Designing an antibody against a Rieske domain

The target is a Rieske domain-containing protein from a Marinimicrobia bacterium: MTNWTKLTDCRNLPVQQGRVVVVNEKPIAVFNIDGEFTAMDNRCPHRGGSLGDGEIEGEIVTCPWHGWQFNCRTGRAVENSSITVPTFPVDVRPDGLFVRID

The starting design is an antibody Fv: VH: QVQLLESGGKLVKPGGSLRLSCAASGFTFRESNMIWIRQAPGKGLEWISYISYNSINIIYADSLMGRFTISRDNAKNSLYLQMNSLRTEDTAVYYCARTNSGGYYGSEDDNYIVHWGQGTLVTVSS VL: DIVMTQSPLSLPVTPGEPASISCRSSQSLVRARGNNVLEWYLQKPGQSPQLLIYLGSNRYSGVPDRFSGSGSGTDFTLKISRVEAEDAGVYYCMQVAELPETFGGGTKVEIK

The site centres on two target loops, R43 to G48 and P64 to H66, which offer positive charges, rings and backbone groups. Around them lie D41, W68 and I83. Antibody residues are marked heavy or light and numbered sequentially along each chain; unmarked residues are the target's. The structures and binding effects here may be plausible, but all are computed predictions, not measurements. Each candidate is built from, and ranked against, the best design so far.

Problem 1. Heavy N57 rests on I83 and hydrogen-bonds to the T84 backbone, light N35 bonds to the P64 and W65 backbone, and light L99 lies against W68. What do heavy N57S, light N35T and light L99I do?

Solution. The candidate ranks far lower. No reliable bound structure emerges, so its contacts are unknown. Serine and threonine may be too short to replace the asparagines' bonds.

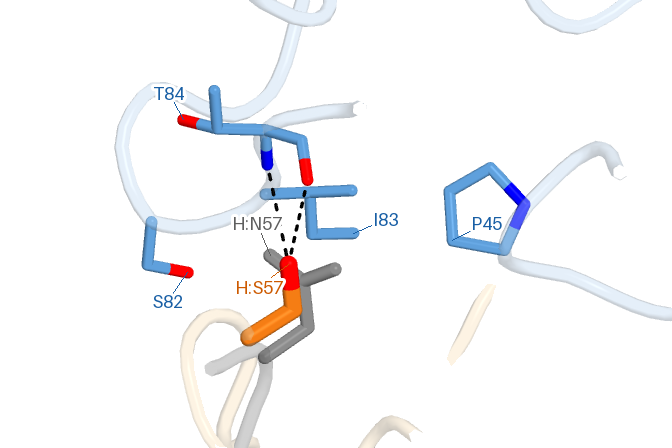
Heavy N57S near I83 and T84, with the old side chain gray, the new one orange and target residues blue. Each close-up shows one of several predicted models, with close polar atoms joined by dashes; some don't hold up in repeat predictions, and the text doesn't count them.

Problem 2. Heavy E31 grazes R43, heavy N33 bonds to the P45 and H46 backbone, heavy Y104 leans on P27, and light V30 makes no lasting contact. How do heavy E31Y, N33L and Y104G fare with light V30L?

Solution. They rank lower. Heavy Y31 meets R43, heavy L33 meets R47, and heavy G104 makes backbone bonds to N42 and G48. Leucine's side chain cannot hydrogen-bond, so losing the hold on P45 and H46 is a plausible cost.

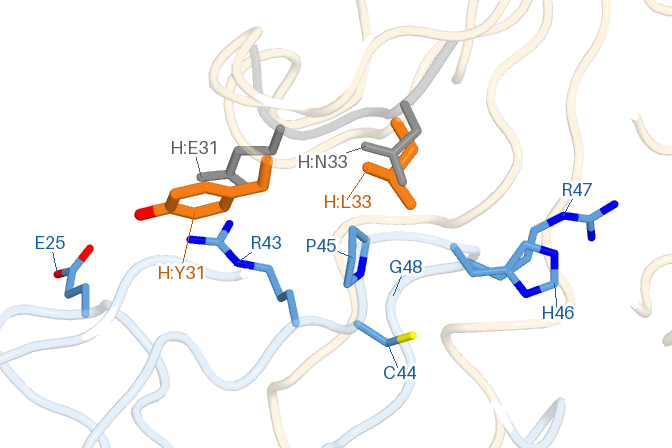
Heavy N33L and E31Y beside the R43 to G48 loop.

Problem 3. Heavy Y50 bonds to the P45 backbone, heavy Y53 bonds to D41 and lies along R43, and light R31 touches H66. What follows from heavy Y50W, heavy Y53D and light R31A?

Solution. The ranking drops. Heavy W50 rests on P45, heavy D53 forms a salt bridge with R43, and light A31 still touches H66. The new charge pair apparently cannot repay the lost tyrosine hydrogen bonds.

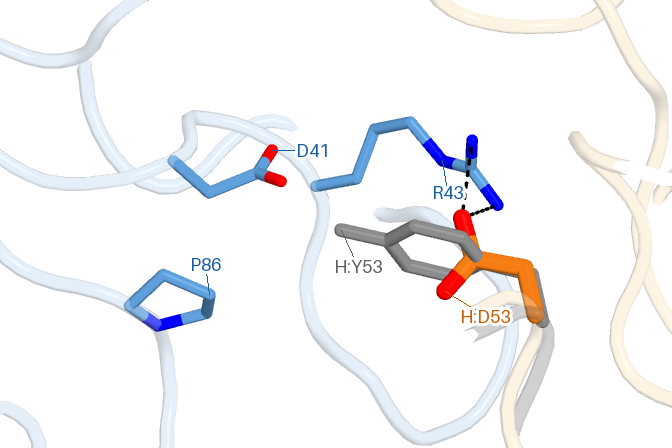
Heavy Y53D with D41, R43 and P86.

Problem 4. Heavy N111, in CDR-H3, touches W65 and bonds to R47 through its own backbone. What if heavy N111S joins heavy N33L, Y53S and Y104R, at positions contacting P45 and H46, D41 and R43, and P27, respectively?

Solution. This combination ranks lower. Heavy S111 keeps its contacts and heavy R104 reaches E25. But heavy L33 and S53 give up their hydrogen bonds, as does light N35, which probably explains the decline.

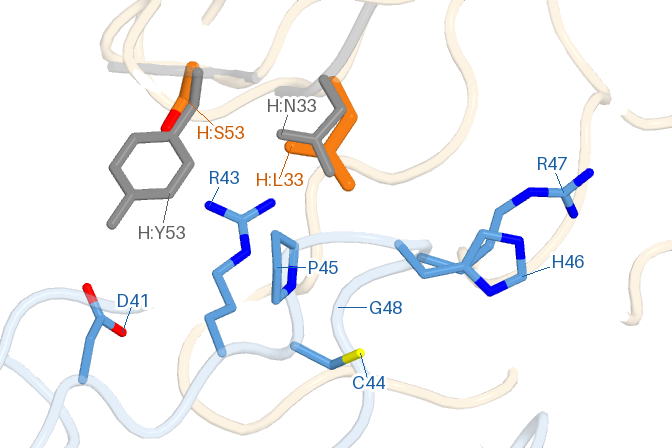
Heavy N33L and Y53S with D41 and the R43 to G48 loop.

Problem 5. Light R33 touches P64 and bonds to the D53 backbone, heavy G103 skims P27, and heavy Y53 and N57 hold D41 and T84. Where do heavy Y53Q, N57D and G103R with light R33Y rank?

Solution. Far lower, and the complex cannot be modelled with confidence. Several hydrogen-bonding residues change together, so the cause stays open.

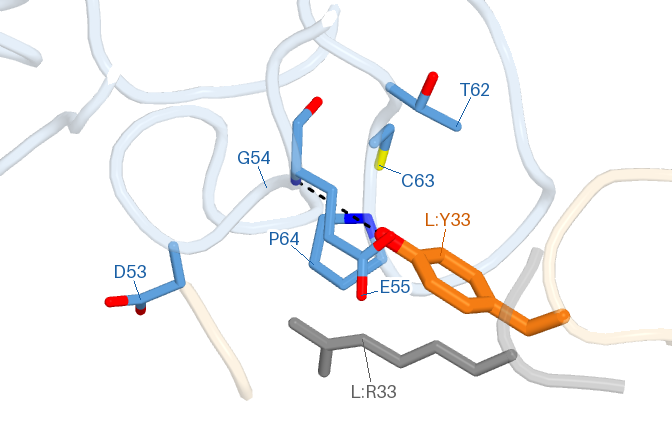
Light R33Y near D53, E55 and P64.

Problem 6. Heavy N33 bonds to the P45 and H46 backbone, while heavy N100 rests against R47. What happens with heavy N33Y and N100D?

Solution. The pair ranks higher and is carried forward. Heavy Y33 spreads across R43, C44, P45, H46 and G48 and bonds to the C44 backbone. Heavy D100 forms a salt bridge with R43. A polar ring and an acid both seem to suit this positive loop, even though light R33 and N35 lose hydrogen bonds.

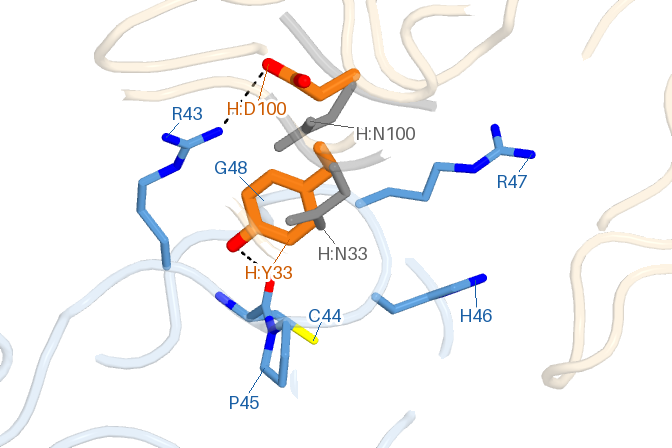
Heavy N33Y and N100D against the R43 to G48 loop.

Problem 7. The backbone of heavy E31 now bonds to R43, heavy N54 brushes P86, and heavy V114 has no regular partner. What is the effect of heavy E31D, N54D and V114T?

Solution. The design ranks lower. Heavy D31 pairs with R43, but heavy D54 sits close to D41. Repulsion between these two acids may contribute in this pose.

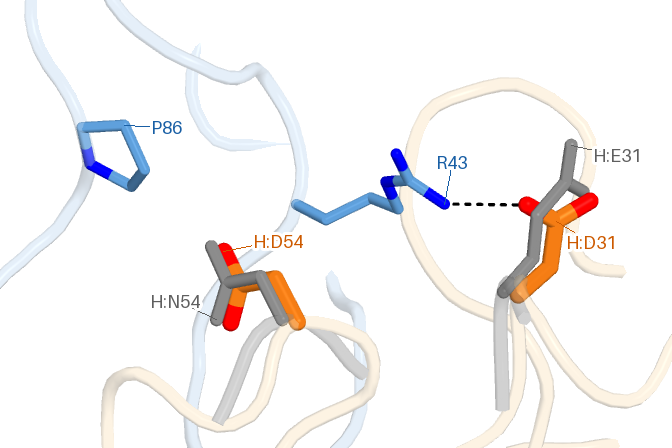
Heavy E31D and N54D with R43 and P86.

Problem 8. Heavy Y104 lies against E25 and P27, and heavy E31 bonds to R43. How does heavy Y104G do alongside heavy E31D?

Solution. Together they rank lower. Heavy D31 again makes a salt bridge with R43, while heavy G104 loses hold of the target. The missing ring likely costs more than the bridge returns.

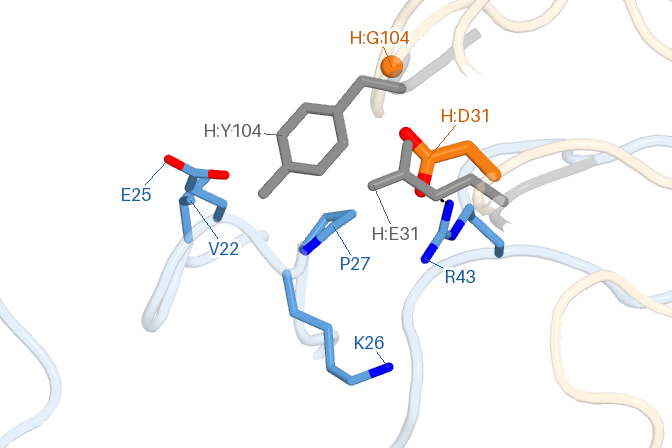
Heavy Y104G and E31D with E25, P27 and R43.

Problem 9. Heavy Y50 bonds to P45, heavy Y104 covers E25 and P27, and heavy S107 and I113 just reach W65 and R47, respectively. What comes of heavy Y50L, Y104F, S107Y and I113L?

Solution. A large fall in rank. Heavy F104 adds V22 and heavy L113 settles on R47, while heavy Y107 hardly meets W65. Heavy L50 only skims P45 and H46, making its lost hydrogen bond a leading suspect.

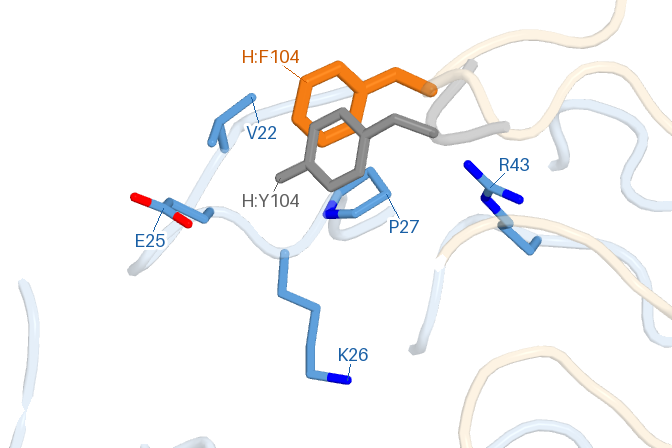
Heavy Y104F with V22, E25 and P27.

Problem 10. Heavy S52 has no steady partner, heavy N111 bonds to R47 and touches W65 and H66, and light L99 meets H46 and W68. How do heavy S52T, heavy N111G and light L99F compare?

Solution. They rank higher, and all three are kept. Heavy T52 reaches P45, heavy G111 retains the backbone bond to R47, and light F99 lies against H46 and W68. Heavy Y50 also gains a bond to the H46 backbone. The added methyl and ring may improve the fit, though neither is tested alone.

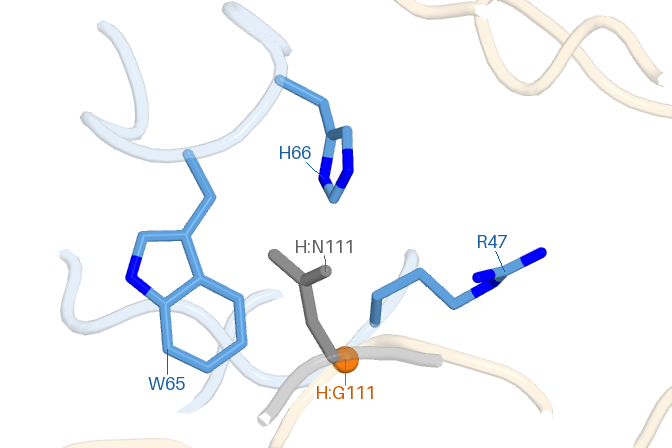
Heavy N111G with R47, W65 and H66.

Problem 11. Heavy Y53 bonds to K26 and D41, the light A97 backbone bonds to W68, and light E101 bonds to H46 and pairs with R47. What about heavy Y53F with light A97N and E101F?

Solution. This candidate ranks much lower. Light N97 keeps its bond, but heavy F53 merely rests on R43 and light F101 on H46. Plain rings apparently cannot stand in for the hydroxyl and the acid.

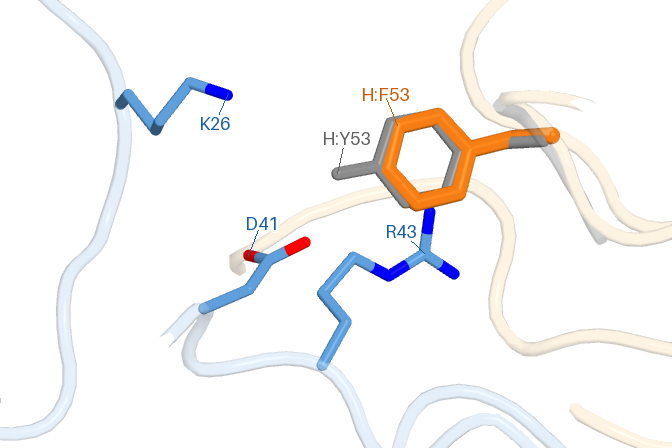
Heavy Y53F with K26, D41 and R43.

Problem 12. Heavy T99 touches R47, light M94 grazes it, light E101 pairs with it, and light R33 brushes E55. What do heavy T99Y and light R33H, M94S and E101Q bring?

Solution. Their rank is far lower. Heavy Y99 stays on R47, light H33 engages W65 to G67, and light S94 loses contact. Light Q101 hydrogen-bonds to R47 but offers neither the salt bridge nor the H46 bond, suggesting that charge matters here.

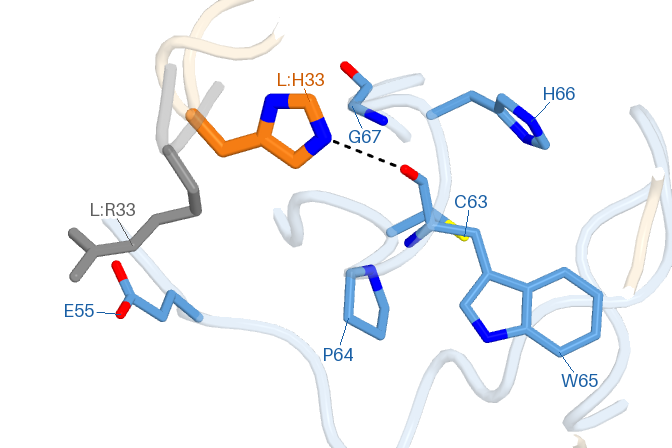
Light R33H near E55, W65, H66 and G67.

Problem 13. Heavy G111 bonds to R47 through its backbone, and light R31 only brushes H66 and G67. What changes with heavy G111I and light R31K?

Solution. The ranking is about level, and neither mutation is kept. Heavy I111 retains the bond and touches R47, W65 and H66; light K31 lies along H66 to W68 and pairs with E79. Losses elsewhere, including the light A97 bond to W68, may cancel these gains.

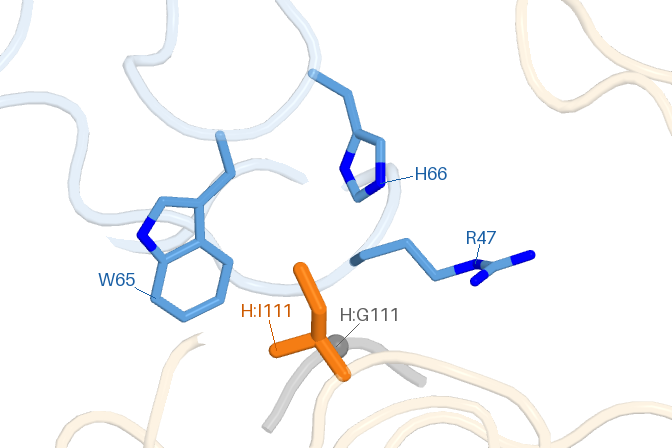
Heavy G111I with R47, W65 and H66.

Problem 14. Heavy Y50 bonds to P45 and H46, heavy Y53 bonds to K26 and D41, heavy N54 skims D41 and P86, and heavy Y104 covers V20, V22 and P27. How do heavy Y50T, Y53N, N54L and Y104D perform?

Solution. The set ranks lower. Heavy N53 just reaches R43, and the other three make no lasting contact. Shorter side chains seem unable to span the gaps the tyrosines fill.

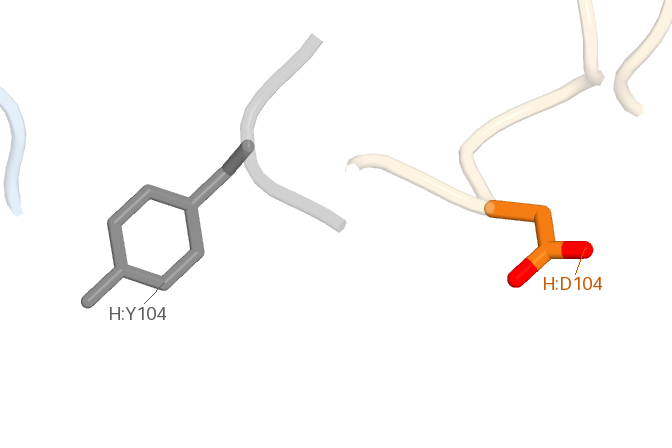
Heavy Y104D, with the earlier binder overlaid on the new pose and no target residue near enough to draw.

Problem 15. Heavy E31 bonds to R43, heavy N54 skims D41 and P86, light V37 touches H66, and light N58 has no steady partner. Where do heavy E31D and N54D with light V37A and N58K land?

Solution. They rank higher and enter the best design so far. The mutated positions change their contacts little. Heavy D100 gains R47 and heavy Y104 gains E25, while heavy Y33 covers less of its loop. The contacts do not clearly explain the rise. Both heavy mutations also appear in candidate 7, so their context may matter.

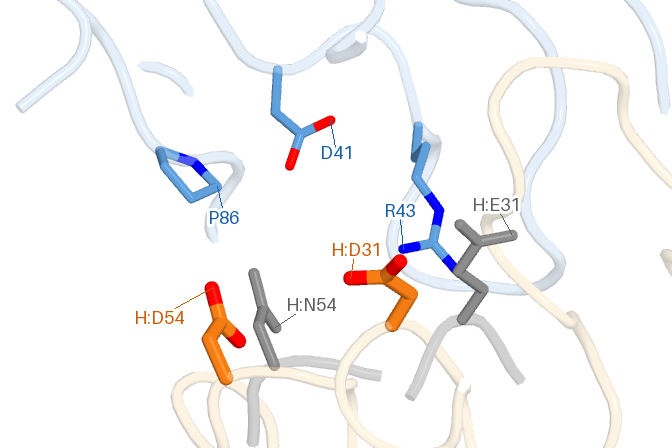
Heavy E31D and N54D with D41, R43 and P86.

Problem 16. Heavy Y33 rests on R43 and P45 and bonds to the C44 backbone, heavy D54 grazes P86, and light L55 touches H66. What results from heavy Y33F, heavy D54K and light L55P?

Solution. A lower rank. Heavy F33 keeps the packing without the bond, heavy K54 finds no partner, and light P55 scarcely reaches H66. The missing hydroxyl may matter, as may the looser contact with H66.

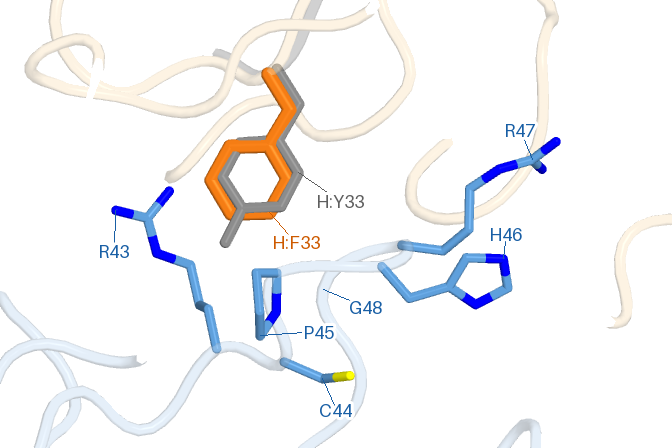
Heavy Y33F with R43, C44 and P45.

Problem 17. Heavy D31 bonds to R43, heavy N57 holds I83 and T84, light N35 bonds to P64 and W65, and light F99 meets H46, W68 and I83. How do heavy D31N and N57Q fare with light N35D and F99S?

Solution. The design ranks far lower. Heavy N31 and Q57 preserve their bonds, but light D35 loses its own and light S99 hardly touches W68. The light-chain mutations therefore look the likelier cause.

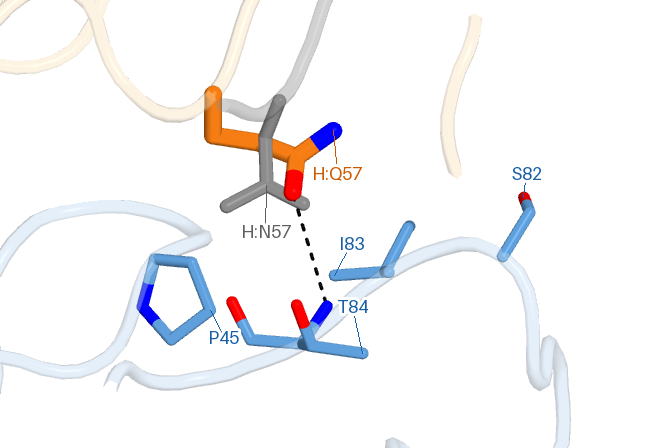
Heavy N57Q with P45, I83 and T84.

The best design overall is candidate 15: VH: QVQLLESGGKLVKPGGSLRLSCAASGFTFRDSYMIWIRQAPGKGLEWISYITYDSINIIYADSLMGRFTISRDNAKNSLYLQMNSLRTEDTAVYYCARTDSGGYYGSEDDGYIVHWGQGTLVTVSS VL: DIVMTQSPLSLPVTPGEPASISCRSSQSLVRARGNNALEWYLQKPGQSPQLLIYLGSKRYSGVPDRFSGSGSGTDFTLKISRVEAEDAGVYYCMQVAEFPETFGGGTKVEIK

It carries heavy E31D, N33Y, S52T, N54D, N100D and N111G, and light V37A, N58K and L99F. It ranks far higher than the start, with a confidently predicted interface.

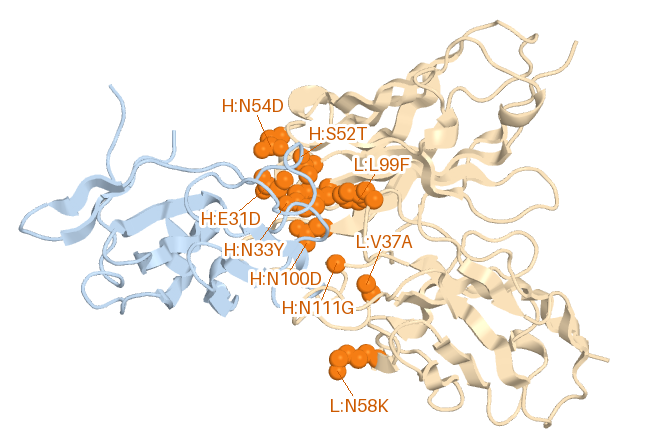
The final complex, with the target pale blue, the binder pale orange and changed side chains as orange spheres.

What does this target want? Mutations always come in groups, so single-position lessons are inferences. The predictions favor acids facing its arginines: heavy D100 at R43, and light E39 and E101 at R47. They favor tyrosines that can hydrogen-bond: heavy Y33 and Y50 to the C44 to H46 backbone, and heavy Y53 to K26 and D41. Heavy Y104 covers V22 and E25, heavy T52 fits against P45, and light F99 supplies a ring for H46, W68 and I83.

Around the edge, the predictions favor asparagines at heavy 57 and light 35, which bond to target backbone, and light R31 and R33, which pair with target glutamates. Heavy 111 bonds through its own backbone and appears tolerant. They advise against neutralizing light E101, shrinking light F99, or trading these tyrosines for smaller or purely hydrophobic side chains, even when new contacts appear elsewhere.